The target is a SUI1 domain-containing protein from leotiomyceta.

Target sequence: MSIENLKTFDPFAEADEDTGETKQSQNYIHIRIQQRNGRKTLTTVQGLPKKFDQKKILKVIKKKFACNGTIVSDTEMGDVIQLQGDQRKDVQEFLTDKKEGLELDVKTIKVHGF

Starting nanobody sequence: EVQLLESGGGEVQPGGSLRLSCAASGFTFSDAAMSWYRQAPGKQREWVSTINLFGADEYAESVKGRFTISRDNAKNTLYLQMSSLRAEDTAVYYCAKGSGDGRRLPVVESDFDYWGQGTLVTVKP

All structures and effects described here are computed predictions, and binding has not been measured.

The first trial changes the binder's arginine 104 to tryptophan in CDR3 (numbering is sequential along each chain), and the predicted effect is negative. Neither this variant nor the starting design, which is the baseline for now, is placed reliably on the target, so contacts cannot explain the result.

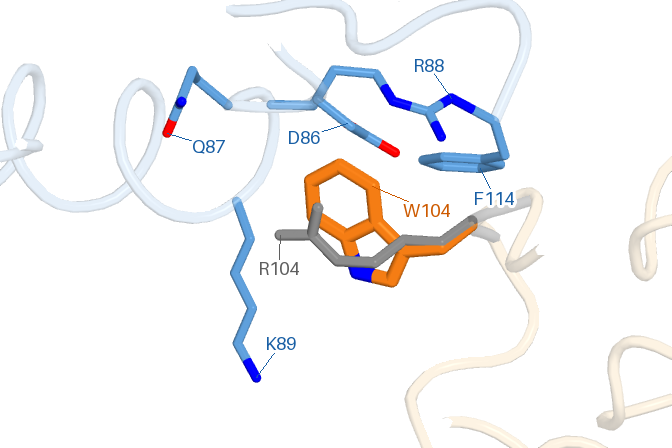
Arginine 104 (gray) to tryptophan (orange), with the old binder laid onto the new pose and target Asp86, Gln87, Arg88, Lys89 and Phe114 in blue. Here and below, any dashes link polar atoms that lie close in one sampled model; the text counts only contacts that most of the models share.

Two CDR1 edits come together, serine 30 to glycine and aspartate 31 to leucine, and predicted binding is reduced. The pose is still uncertain, and the effects of the two edits cannot be separated.

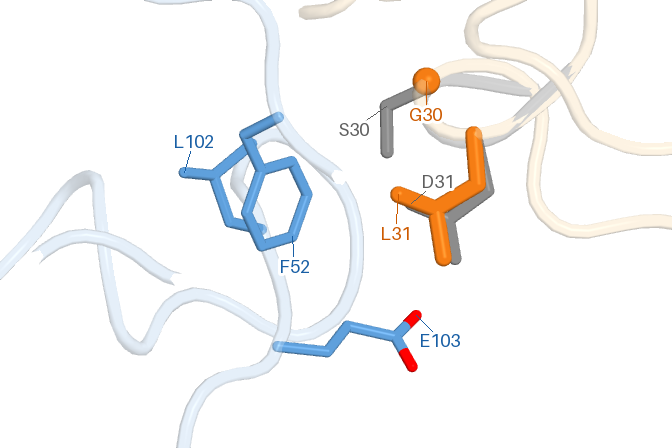
Serine 30 to glycine and aspartate 31 to leucine, with the old binder laid onto the new pose, beside target Phe52, Leu102 and Glu103.

In CDR2, phenylalanine 54 to asparagine is predicted to be harmful. Trading an aromatic ring for a small amide may remove useful hydrophobic surface, though there is no dependable pose to check this against.

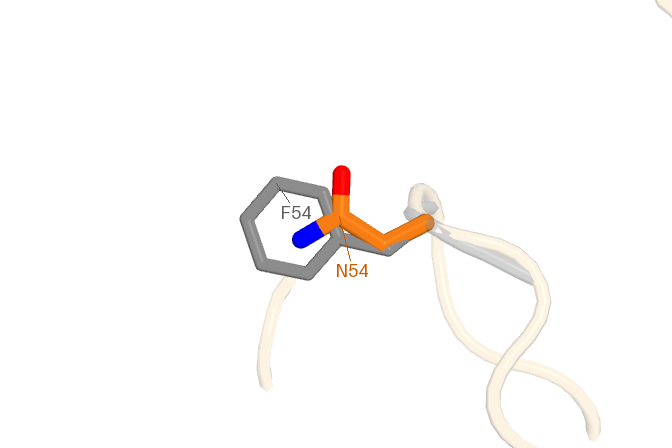
Phenylalanine 54 to asparagine, with the old binder laid onto the new pose and no target residue close enough to draw.

Alanine 56 to methionine, also in CDR2, is predicted to be deleterious. The longer nonpolar side chain leaves the binder's placement unresolved, and the starting design remains the baseline.

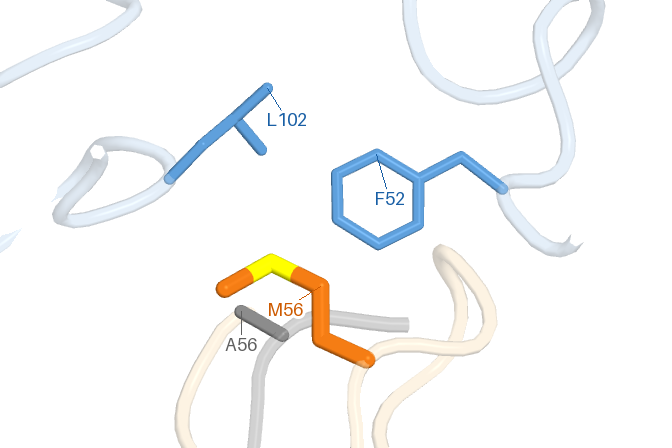
Alanine 56 to methionine, with target Phe52 and Leu102.

The next trial pairs leucine 53 to phenylalanine with alanine 56 to arginine, and predicted binding is improved. A credible pose now appears. The binder's Phe53 rests against Lys56, in a target helix, and hydrogen bonds to it through its own backbone. The binder's Arg56 lies against target Phe52 and hydrogen bonds to the backbone of target loop residues Leu102 and Glu103. Arginine plausibly suits this spot because its stem can pack while its tip donates hydrogen bonds, but neither edit can be credited alone. Both enter the baseline.

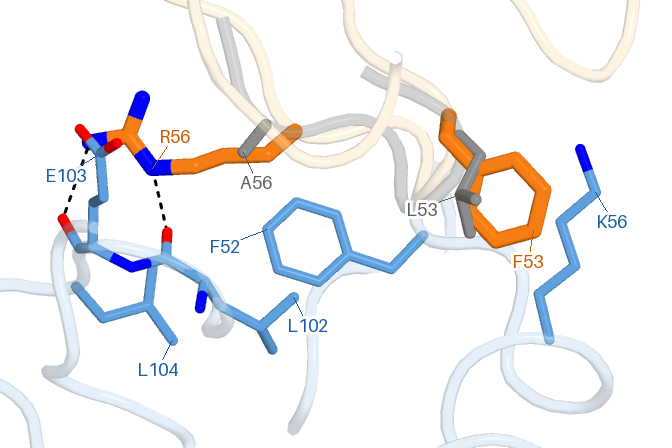
Leucine 53 to phenylalanine and alanine 56 to arginine, with target Phe52, Lys56, Leu102, Glu103 and Leu104.

Changing arginine 56 to tryptophan has a strongly negative predicted effect. Where arginine linked target Phe52 to the nearby loop backbone, the variant has no trustworthy pose at all. A rigid, bulky ring probably cannot reproduce that reach and hydrogen bonding.

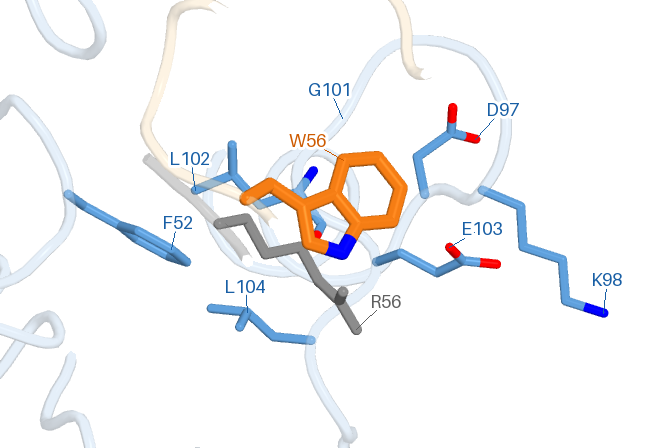
Arginine 56 to tryptophan, with target residues including Phe52, Leu102, Glu103 and Leu104.

With arginine 56 to serine, predicted binding is reduced. Serine keeps a hydrogen bond to the backbone of target Leu102 but loses target Phe52 and Glu103, presumably because it is too short. Elsewhere, the binder's Phe54 comes off target Lys56, and the backbone of framework residue Ile69 loses its bond to target Lys51.

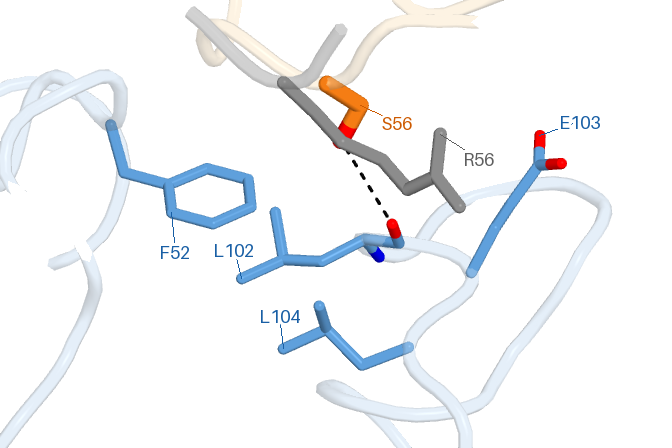
Arginine 56 to serine, with target Phe52, Leu102, Glu103 and Leu104.

Aspartate 57 to glutamate, in CDR2, is predicted to be harmful. Aspartate forms a salt bridge with target Lys51, whereas glutamate only grazes it, and the binder's Ile69 also loses its bond to that lysine. The binder's Arg56 exchanges its hydrogen bond to the backbone of target Glu103 for a salt bridge with that residue. Since the edit preserves charge, the extra length is the likely problem.

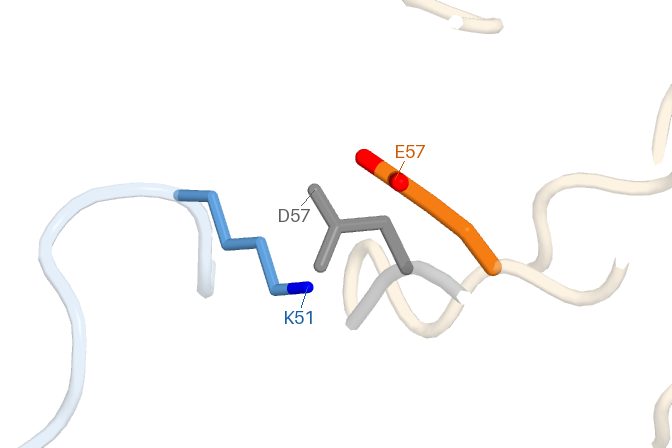
Aspartate 57 to glutamate, with target Lys51.

In CDR3, leucine 105 to histidine is predicted to be neutral. Both side chains merely brush target Glu103. The binder's Arg56 gains a salt bridge with that glutamate, without any evident net benefit, and the baseline keeps leucine.

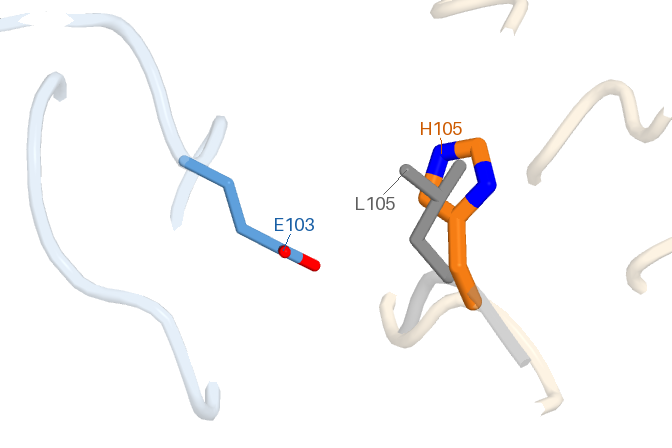
Leucine 105 to histidine, with target Glu103.

Arginine 104 to tryptophan is tried again on the present baseline, and predicted binding is sharply reduced. The arginine makes only glancing contact with target Lys99, yet with tryptophan the binder's placement becomes uncertain. So light a contact does not explain so large a loss.

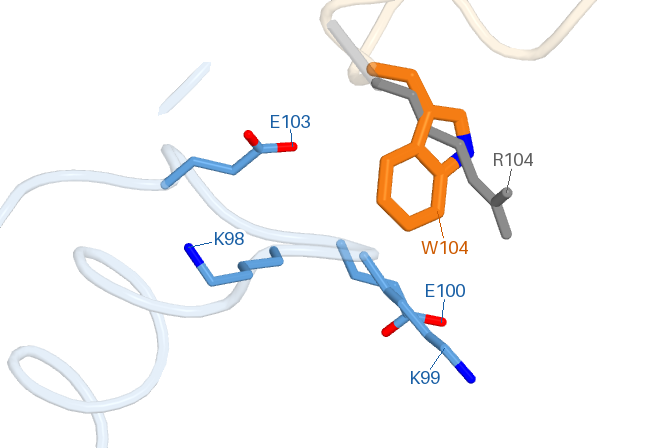
Arginine 104 to tryptophan, with the variant laid onto the earlier design's pose, beside target Lys98, Lys99, Glu100 and Glu103.

Arginine 56 to lysine, together with leucine 105 to asparagine, leaves predicted binding essentially unchanged. Lysine gives up arginine's hydrogen bonds but nestles against target Phe52, Leu102, Glu103 and Leu104, suggesting that another long, positive side chain can serve here. The asparagine has no lasting contact, and the binder's Glu58 now sits near target Glu103, a like charge. Neither edit is carried forward.

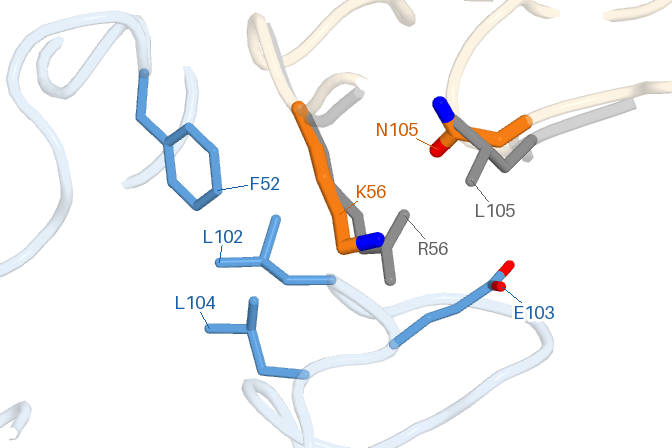
Arginine 56 to lysine and leucine 105 to asparagine, with target Phe52, Leu102, Glu103 and Leu104.

Glycine 55 to glutamine, in CDR2, is predicted to be helpful. Glycine skims target Lys51 and Phe52, and glutamine adds only an equally faint contact with target Asp53. These contacts explain little, although replacing a flexible glycine might steady the loop. Gln55 joins the baseline.

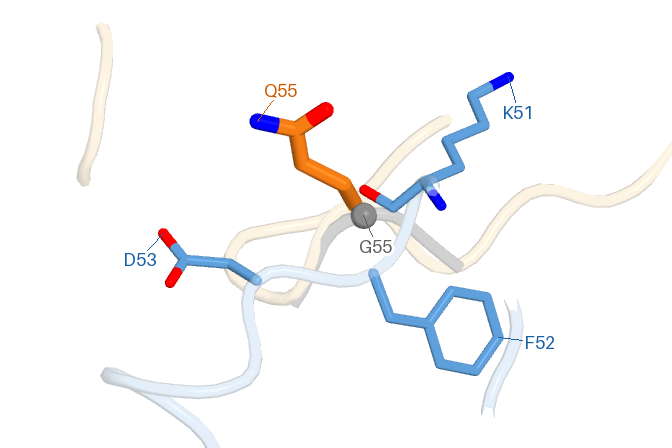
Glycine 55 to glutamine, with target Lys51, Phe52 and Asp53.

For aspartate 57 to tyrosine, the predicted effect is strongly negative. In the baseline, aspartate both lies against target Lys51 and pairs with its charge. Tyrosine is neutral and much larger, and the variant cannot be placed with confidence, which again suggests a need for a short acid.

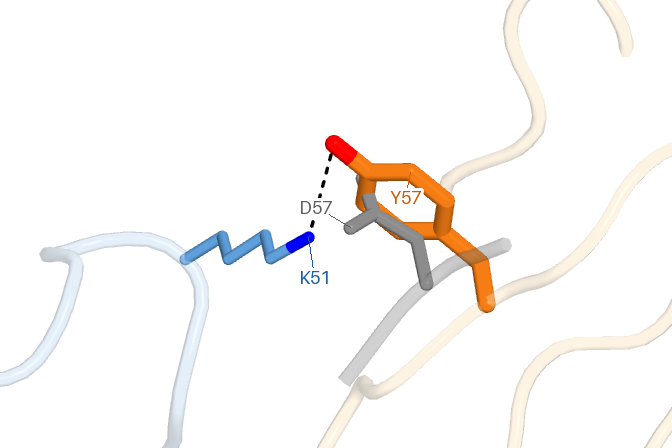
Aspartate 57 to tyrosine, with target Lys51.

Arginine 56 to tyrosine is predicted to be highly deleterious. In this baseline, arginine fits against target Phe52 and Leu104 while bonding to the backbone of target Leu102 and Glu103. As with tryptophan, no reliable pose remains, so aromatic bulk seems a poor substitute for a flexible, positive chain.

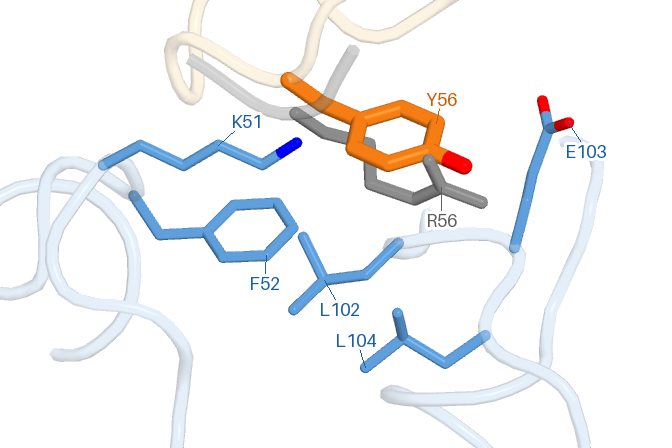
Arginine 56 to tyrosine, with target Lys51, Phe52, Leu102, Glu103 and Leu104.

Glutamate 58 to lysine reverses a charge in CDR2, and predicted binding is greatly improved. The glutamate has no stable partner, whereas lysine forms a salt bridge with target Glu103, probably turning an unfavorable charge pairing into an attraction. CDR3 also engages more closely, with its Arg104 settling against target Lys99 and its Leu105 against target Glu103. The baseline takes up Lys58.

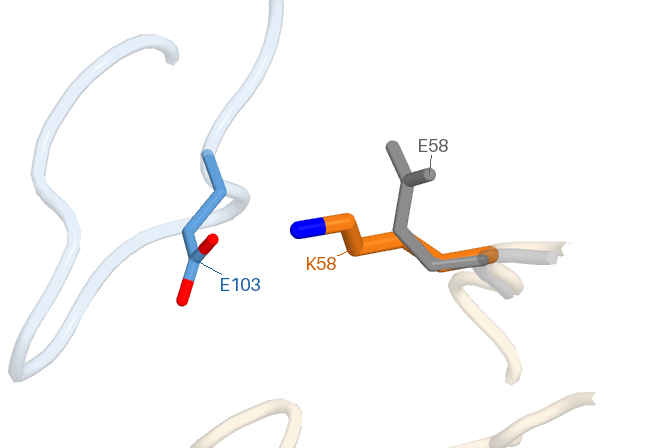
Glutamate 58 to lysine, with target Glu103.

Glutamine 55 to tryptophan is predicted to be very harmful. The ring presses against target Lys51, Phe52 and Asp53, which glutamine only brushes. However, the binder's Tyr59 loses its hydrogen bond to target Lys51, and the binder's Leu105 stops packing against target Glu103. The added local contact appears to come at the expense of the wider fit.

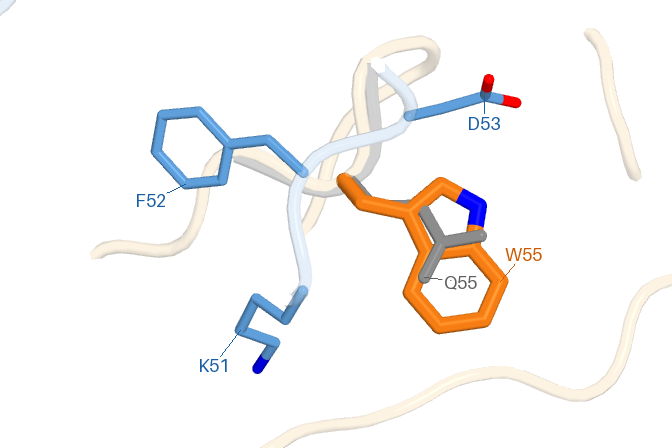
Glutamine 55 to tryptophan, with target Lys51, Phe52 and Asp53.

When phenylalanine 53 to tyrosine is combined with aspartate 57 to threonine, predicted binding is greatly reduced. Tyrosine still leans on target Lys56 but lacks the backbone hydrogen bond. Threonine offers target Lys51 a hydrogen bond in place of a salt bridge, and the binder's Tyr59 and Ile69 both lose their bonds to that lysine. The binder's Arg56 gains packing against target Leu102 and Glu103, while its Asp101 approaches the like charge of target Glu100. The weakened network around target Lys51 is a plausible cause, but neither edit is isolated.

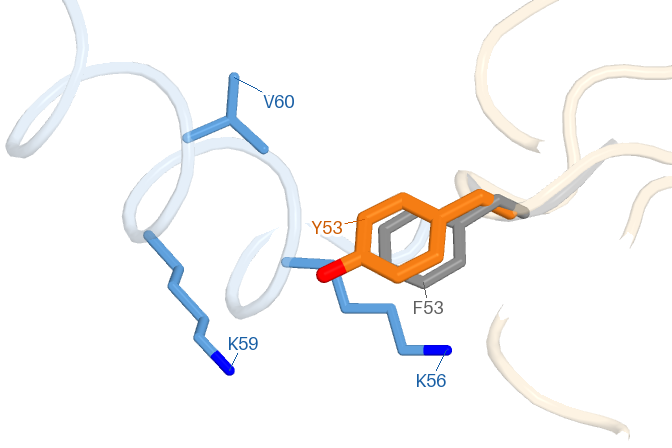
Phenylalanine 53 to tyrosine, with target Lys56, Lys59 and Val60.

The best design in the series carries leucine 53 to phenylalanine, glycine 55 to glutamine, alanine 56 to arginine and glutamate 58 to lysine. Its interface is modelled with confidence, and its predicted binding is greatly improved over the start.

Final sequence: EVQLLESGGGEVQPGGSLRLSCAASGFTFSDAAMSWYRQAPGKQREWVSTINFFQRDKYAESVKGRFTISRDNAKNTLYLQMSSLRAEDTAVYYCAKGSGDGRRLPVVESDFDYWGQGTLVTVKP

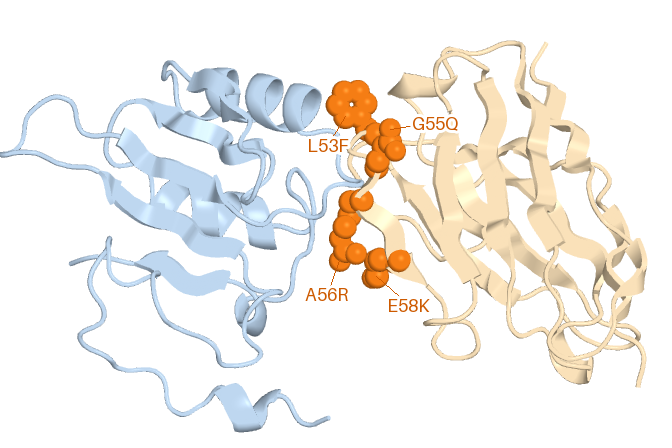
The whole final complex, with the target pale blue, the binder pale orange and side chains that differ from the start as orange spheres.

Against this target, the predictions favor an interface carried by CDR2. Its hydrophobic center is the binder's Phe54, which packs against target Lys56, Ile57, Val60, Phe94 and Leu102 and pairs backbone to backbone with target Asp53. The binder's Phe53 and the backbone of its Ser30 also hold target Lys56. Binder position 56 appears to want a long, flexible, positive side chain, and position 55 does better with glutamine than with glycine or tryptophan.

The predictions also favor matched charges: a short acid at binder position 57 for target Lys51, supported by the binder's Tyr59 and Ile69, and lysine at binder position 58 for target Glu103. In CDR3, Arg104 is best kept, while position 105 seems tolerant. The choices to avoid in the binder are tryptophan at 55 or 104, aromatic rings or serine at 56, asparagine at 54, a longer or uncharged residue at 57, and glutamate at 58.